# Redesigning a minibinder against a staphylococcal SAP domain-containing protein

The target is a SAP domain-containing protein from Staphylococcus, possibly one domain of it.

Target sequence: MNLNTDDLITLHTNINRQVGKEIFPSGLRAYGEKSILKSIQKLIEDDKLVIKKDVENSLNYFTVSQLRELLKNNNLPISGTKPKLIQRVKENFGSIQNIELPSYYDATDEGIFLIRDTKYLMHFITSWDHISYKQAFYIAEHYIDNTCEDKILAIYDYKLSKKDNNNDLMAIYRALWVLLQS

Starting binder: MELEFLLRVETDDFVLRLFRDPEGNYYAEVTYFSDPLLRPLFAEIPAEPAQELLAKQGRGEYRVRRR

Structure prediction before any mutation:
């Protein structure tokens, strides 16, 4: 398995997302559609992500307008909130003609473990604390115990131990993280 | 610079004070008790974490126990 940090970011941003609407955080780096799809293919090949299509979940990816059009074309009521429209389609699914369910990405069991293990990266994709997500990944992989409960705090502590430029600002961000996590 | 005090939170390890200027920018002052000089650290911080902290705690002064 050779997933890089951009593959891991792609995992986090595309879980439970419709196939064909894949994203990568804008402004983080240049990462176009081809790169996103390559990362997704790697995640599928590495058994972290799977494509699903089913009545129970796929209907969530329709818009209200799409749901109403589907119901109207099948002589069913179009009133109600999105959850009610979805339930109505589910209840009448056997009689509805010509429905193409959207496909979506779901995590495998191994994908869920990886998401949990790497969720600290999503803290560092913001620009406000000046630790890049790539630096965070390197620190976590080389200097932080895999059993650590708060990898974000441990990454701040590692950086502060180096007595580097911006130590004052980093110490403030560490305090903010401590207060926000509780 | 005129700063409006918003929040003081003390933990076992540090005390943080949150301020806002008239233009709506946020600032944090943090003193770590492990610093033998008890030097207060001060910097402008992004609005997002500041607003999240205010929503969580509310204005005023609080002490939060270590887990």
């Amino acid at each position: 398995m050779n997933l890089n940090t951009d593959d891991l970011i792609t995992l986090h941003t595309n879980i439970n997302r419709q196939v064909g609407k894949e994203i990568f955080p804008s402004g983080l780096r240049a990462y176009g559609e081809k790169s996103i799809l390559k990362s997704i293919q790697k995640l599928i090949e590495d058994d972290k992500l799977v494509i699903k299509k089913d009545v129970e979940n796929s209907l969530n990816y329709f818009t209200v307008s799409q749901l109403r059009e589907l119901l109207k074309n099948n002589n069913l009521p179009i009133s109600g909130t999105k959850p009610k429209l979805i339930q109505r389609v589910k209840e009448n699914f056997g009689s509805i003609q010509n429905i193409e369910l959207p496909s979506y990405y779901d995590a495998t069991d191994e994908g869920i473990f990886l998401i949990r293990d790497t969720k600290y990266l999503m803290h560092f994709i913001t620009s406000w604390d000046h630790i890049s997500y790539k630096q965070a990944f390197y620190i976590a992989e080389h200097y932080i115990d895999n059993t650590c409960e708060d990898k974000i705090l441990a990454i701040y502590d590692y950086k502060l131990s180096k007595k580097d430029n911006n130590n004052d600002l980093m110490a403030i961000y560490r305090a903010l993280w401590v207060l926000l996590q509780s | 610079m005129e700063l409006e005090f918003l929040l003081r939170v003390e933990t076992d390890d540090f005390v943080l004070r949150l301020f806002r200027d008239p233009e709506g920018n946020y600032y944090a002052e943090v003193t770590y008790f492990s610093d033998p000089l008890l030097r207060p650290l001060f910097a402008e911080i992004p609005a997002e974490p500041a607003q999240e902290l205010l929503a969580k705690q509310g204005r005023g002064e609080y002490r939060v126990r270590r887990r």

Every structure and binding outcome here comes from prediction, not measurement.

## Strand 4 and the helix

The first mutant, A43V+E52L, is predicted to be neutral. On binder strand 4, V43 rests against target L169 and I172, which alanine only grazes. In the binder's helix, L52 gives up most of the contact that glutamate makes with target L180. The two effects may cancel, or both may be negligible. The starting design remains the parent, the best design so far and the basis of the next mutant.

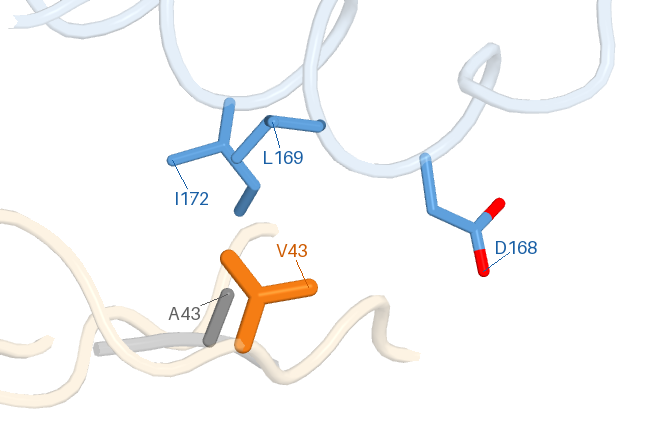
A43V beside target D168, L169 and I172, with the old side chain gray, the new one orange and the target's residues blue. Throughout, dashed lines are the polar contacts of just the one model drawn; the description keeps to bonds found in a majority of the models.

Once F42I is made, the binder is expected to grip the target about as tightly as the parent does. Both phenylalanine and isoleucine merely brush target I172 from strand 4, so there is little contact to win or lose. The parent keeps F42.

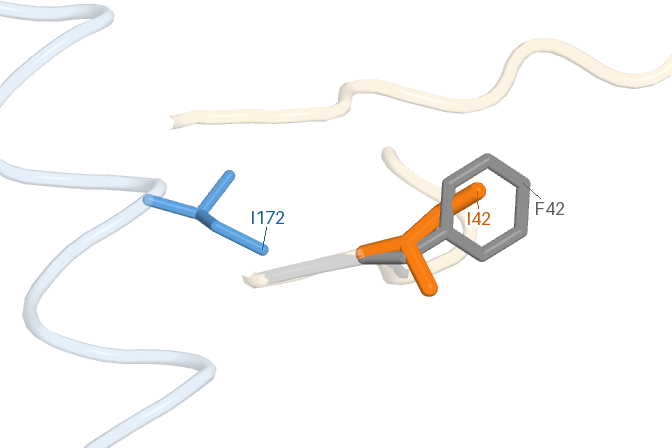
F42I beside target I172.

For this binder, E52L+L53F is binding-neutral in the prediction. F53 lies against target L179 and L180 just as leucine does, while its helix neighbor L52 again hardly reaches L180. The larger ring finds no new partner, and neither substitution is kept.

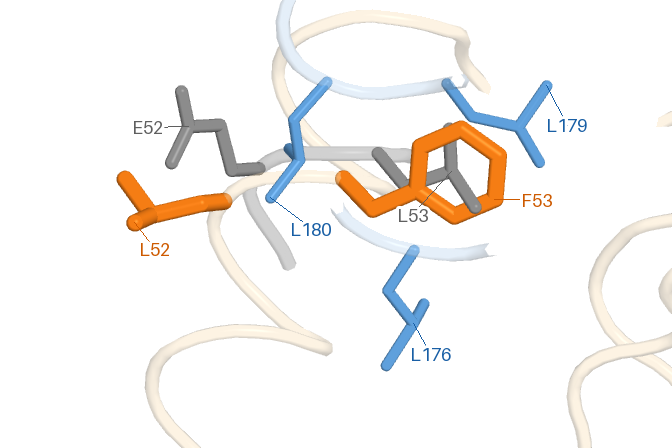
L53F and E52L with target L176, L179 and L180.

The computed verdict on E52M is neutral. Methionine is flexible and hydrophobic, a plausible match for target L180, yet it makes less contact there than glutamate. Since this has no evident cost, the contact probably contributes little. E52 stays.

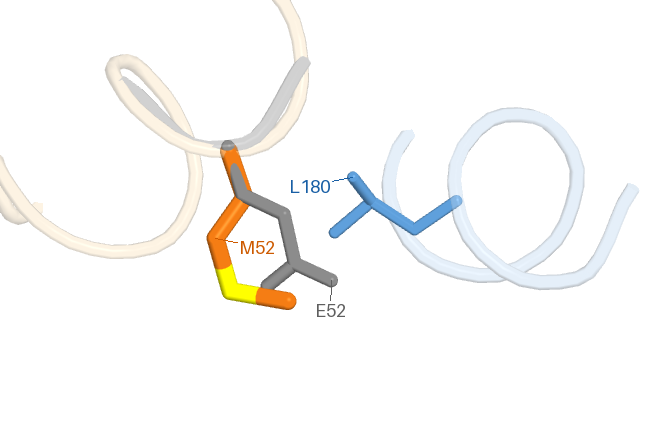
E52M beside target L180.

## The central strands and the helix edge

With F14Y+E52K, the modelled grip is about the same as the parent's. On binder strand 2, Y14 keeps contact with target A175 and L179 and adds a hydrogen bond to the A175 backbone, but loses target V178. K52 only skims target L180. A hydroxyl must shed water to bond at an interface, which may explain why the new bond brings no net gain. The pair is set aside.

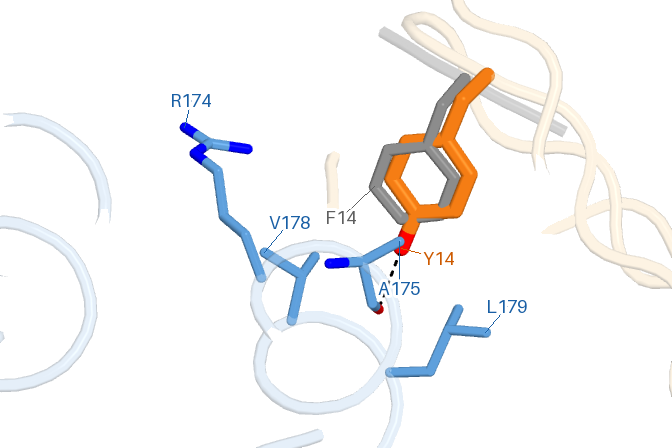
F14Y among target R174, A175, V178 and L179.

F33Y+E52Q neither helps nor hinders predicted binding. Binder loop position 33 makes no lasting contact with either ring, and Q52 loosens the contact with target L180. Hydrophobic, positive and uncharged polar side chains all appear tolerated at position 52. The parent is unchanged.

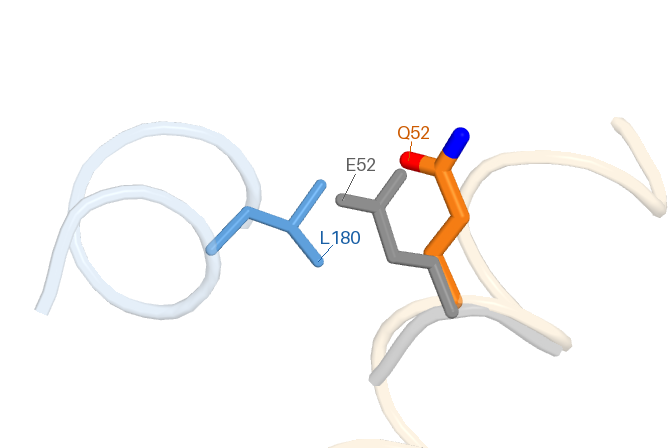
E52Q beside target L180.

For V30F+K56Q, the predicted result is neutral. On strand 3, F30 adds target A171 to valine's contacts with I172 and A175. In the helix, Q56 still touches target L180 but leaves S182, bonding to the L179 backbone instead. Elsewhere, binder P49 gains target L176, while binder Y32 loses its hydrogen bonds to the A171 and A175 backbone and binder L41 loses I172. These gains and losses seem to balance, and the pair is not carried forward.

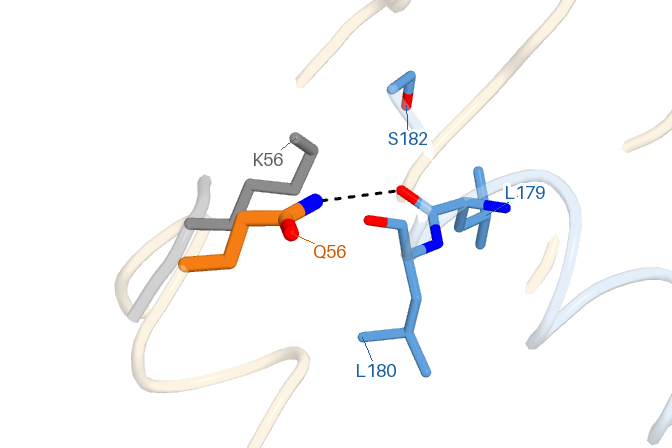
K56Q with target L179, L180 and S182.

## Around target D168 and I172

Once P40S+L41A is made, the binder is predicted to hold on about as firmly as the parent. Loop residue S40 just reaches target D168, where proline has no stable contact. On strand 4, A41 preserves leucine's contacts with target D168 and I172, and binder Y32 picks up target R174. The parent stays as it is.

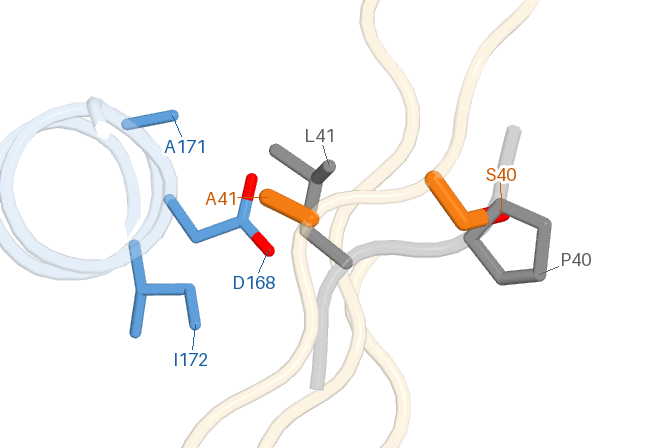
L41A and P40S near target D168, A171 and I172.

L41A alone helps predicted binding, and this mutant becomes the parent. Alanine still meets target D168 and I172, so the contact changes lie elsewhere. Binder Y32 gains target R174, binder L53 takes over target L176 from binder L16, and binder Y62 forms a hydrogen bond to the backbone of target L179. A smaller side chain may let the whole sheet settle better against the target helix. Comparison with the previous mutant suggests that P40S cancels this benefit, perhaps because proline helps shape the loop.

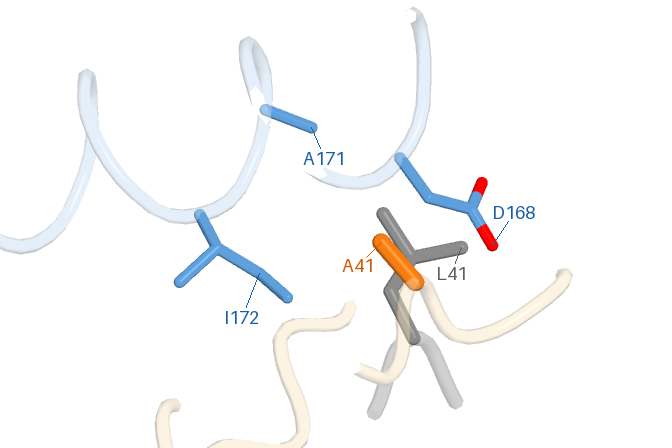
L41A near target D168, A171 and I172.

A28V receives a neutral prediction. On strand 3, valine makes fuller contact with target I172 than alanine does. Binder L16 also regains target L176, but binder L53 loses it, and binder Y62 lets go of target L179 entirely. A better local fit apparently comes at a price elsewhere, and A28 is retained.

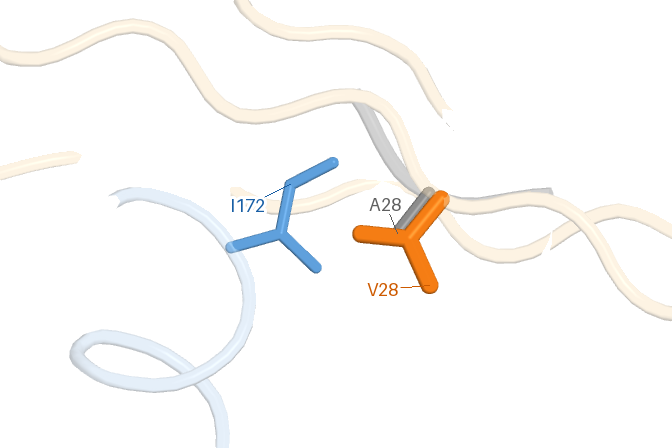
A28V beside target I172.

## Around target L179 and W128

With A28V+Y62M, the expected grip is about that of the parent. V28 again sits against target I172. On strand 5, M62 keeps tyrosine's nonpolar contact with target L179 but lacks its hydrogen bond to the backbone. That bond therefore looks dispensable, at least alongside V28. Neither substitution is adopted.

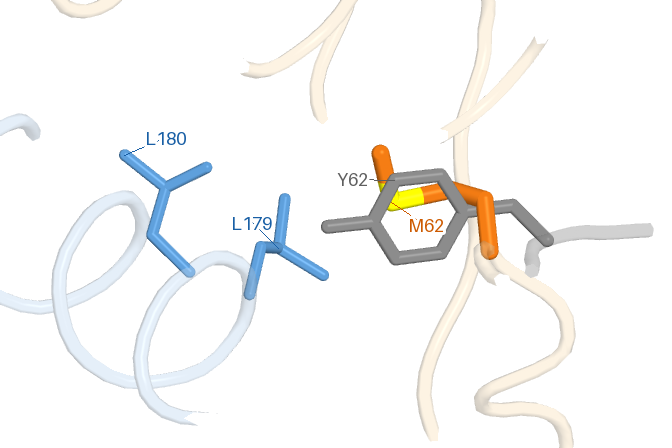
Y62M with target L179 and L180.

For this binder, F14W+P49L improves predicted binding, and both substitutions enter the parent. On strand 2, W14 lays a broader ring over the same target residues, A175, V178 and L179. In the helix, L49 keeps proline's contact with target W128 and extends to Y173. Binder K56 and R66 gain contacts with target S182, and R66 also meets target V178, while binder Y32 loses target A171 and R174. Burying more hydrophobic surface is a plausible cause, though neither substitution is tested alone.

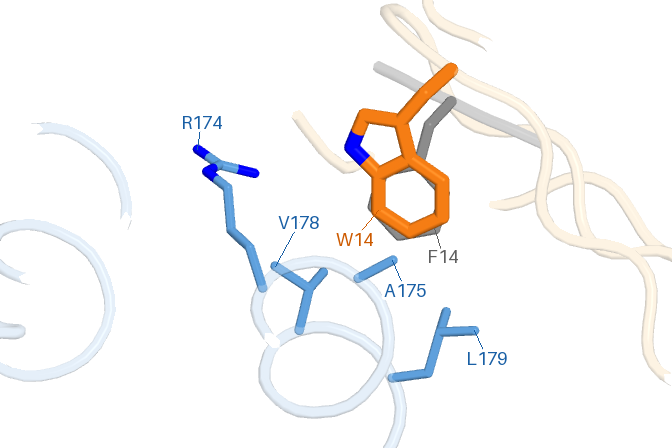
F14W among target R174, A175, V178 and L179.

The computed verdict on L49Q+V64A is a loss. Q49 leaves target W128 and Y173 and turns to L180. Position 64, on strand 5, only grazes target L179 with either side chain, and binder Y32 recovers target A171. Replacing a leucine beside two aromatic rings with a polar amide is the likelier cause, although V64A could also weaken the binder's own packing. The parent keeps L49 and V64.

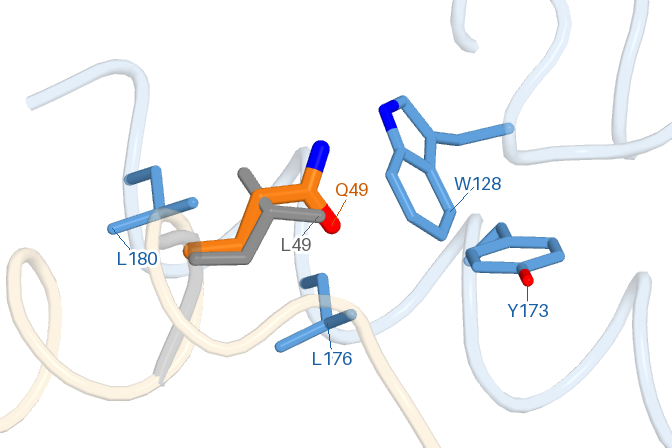
L49Q with target W128, Y173, L176 and L180.

Once L16F+L53Y is made, the binder is expected to grip about as tightly as the parent. F16 on strand 2 still contacts target L176 and L179, and Y53 in the helix still contacts target L179 and L180. Binder K56 adds a hydrogen bond to the L180 backbone. Leucines seem sufficient against this leucine-rich patch, and both remain.

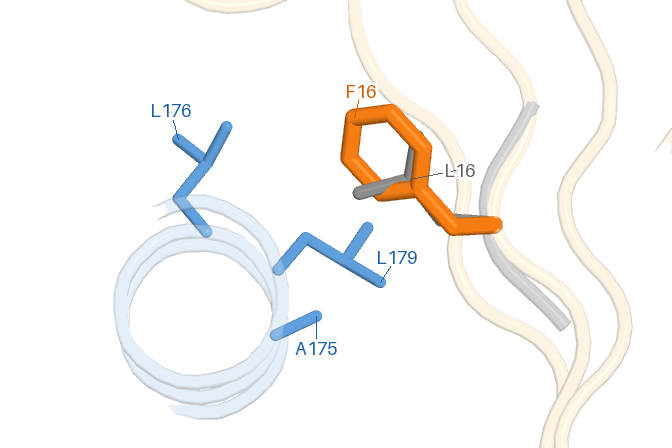
L16F with target A175, L176 and L179.

## The two ends of the target helix

F42N+Q57Y helps binding in the prediction, and the mutant becomes the parent. Where F42 only brushes target D168 and I172, N42 forms a hydrogen bond to D168 through its own backbone. In the binder's helix, Q57 has no lasting contact, whereas Y57 leans on target L179 and hydrogen bonds to its backbone. Binder K56 shifts from target L180 and S182 to the L179 backbone, and binder A28 and L53 close in on target I172 and L176, respectively. The pair may secure both ends of the target helix, but the credit cannot be divided between them.

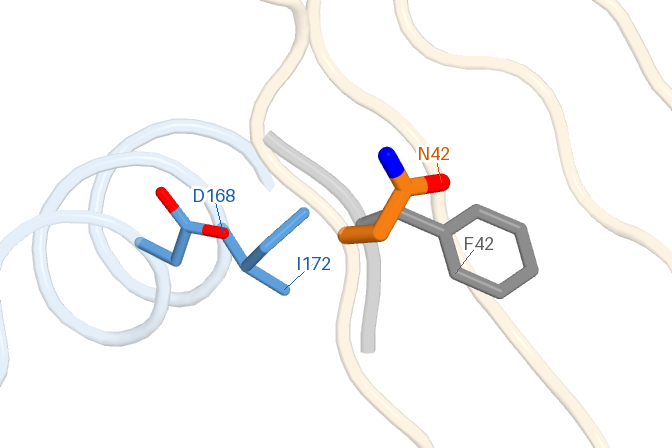
F42N beside target D168 and I172.

## The start of the binder helix

E48L is computed to be neutral. Glutamate and leucine both lie against target W128 from this helix position. The nonpolar stem of glutamate may already supply what the ring needs here, and E48 stays.

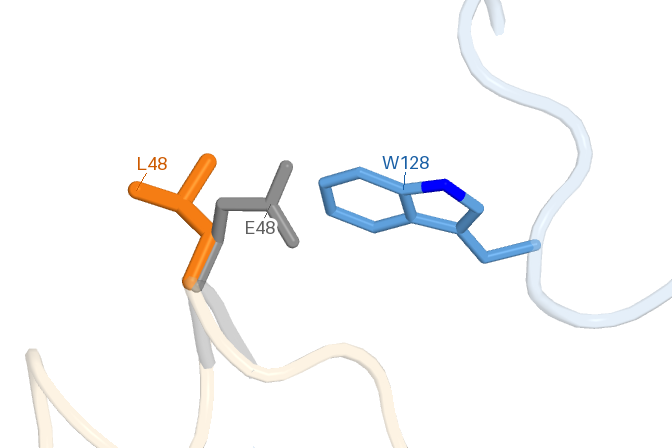
E48L beside target W128.

With P46I+L49Y, the binder is predicted to grip far more loosely than the parent. In the parent, loop residue P46 touches target W128, and L49 touches both W128 and Y173. The mutant cannot be placed reliably on the target, so there are no new contacts to explain the loss. Removing proline may loosen the loop leading into the helix, or tyrosine may be too bulky at position 49. The pair is discarded.

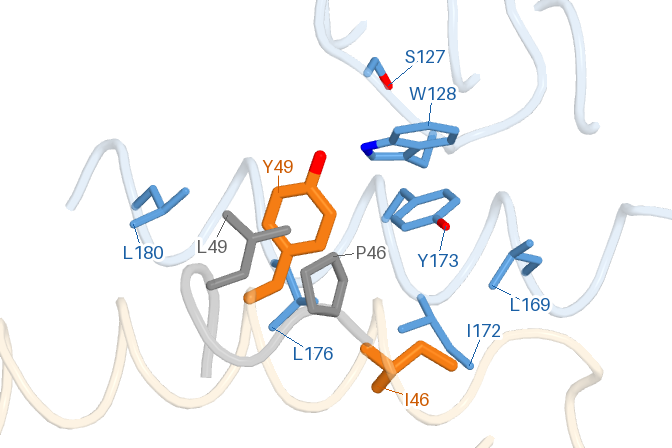
L49Y and P46I with nearby target residues including W128, Y173 and L176.

For this binder, A28D+L49F greatly hinders predicted binding. Again no dependable bound arrangement emerges, so any cause is inferred from the parent. Aspartate would put a charge on strand 3 against hydrophobic target I172, and phenylalanine might crowd target W128 and Y173. Both large losses include an aromatic residue at position 49, but neither isolates it. The parent is retained.

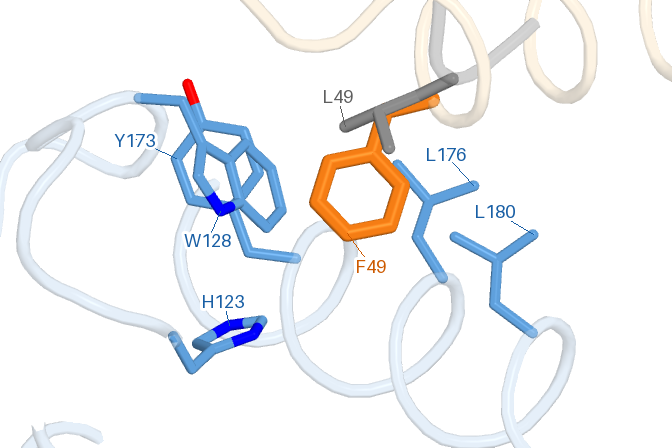
L49F with target H123, W128, Y173, L176 and L180.

## The whole interface

The best design overall carries F14W+L41A+F42N+P49L+Q57Y. It is predicted to bind far better than the starting design, and its interface is modelled with confidence.

Final binder: MELEFLLRVETDDWVLRLFRDPEGNYYAEVTYFSDPLLRPANAEIPAELAQELLAKYGRGEYRVRRR

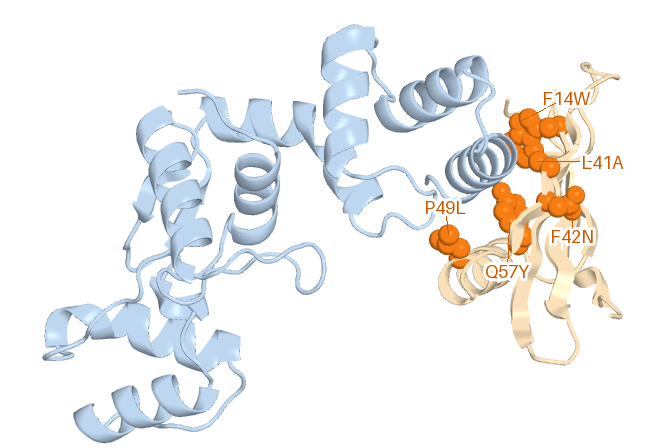
The final complex, with the target pale blue, the binder pale orange and the side chains that differ from the start as orange spheres.

The predictions favor a hydrophobic face laid along the target helix from D168 to L180. Binder V9, W14, L16, L53 and Y57 gather around target L179, while binder I45 and L53 cover target L176. Opposite target I172, small nonpolar side chains suffice at binder positions 28 and 30, and alanine is preferred to leucine at 41. Target W128 is met by binder P46, E48 and L49, with the leucine also reaching Y173.

Hydrogen bonds involving backbone atoms border this face, linking binder N42 to target D168, K56 and Y57 to target L179, R66 to target V178, and R67 to target R174. Tryptophan at 14 with leucine at 49, and asparagine at 42 with tyrosine at 57, are supported only as pairs.

Extra bulk at binder positions 16, 28, 30, 43 and 53 brings no predicted gain in the mutants tried, nor does changing 48 or 52. Although each loss involves two substitutions, the predictions favor keeping proline at 46, avoiding a charge at 28, and choosing leucine over a polar or aromatic side chain at 49.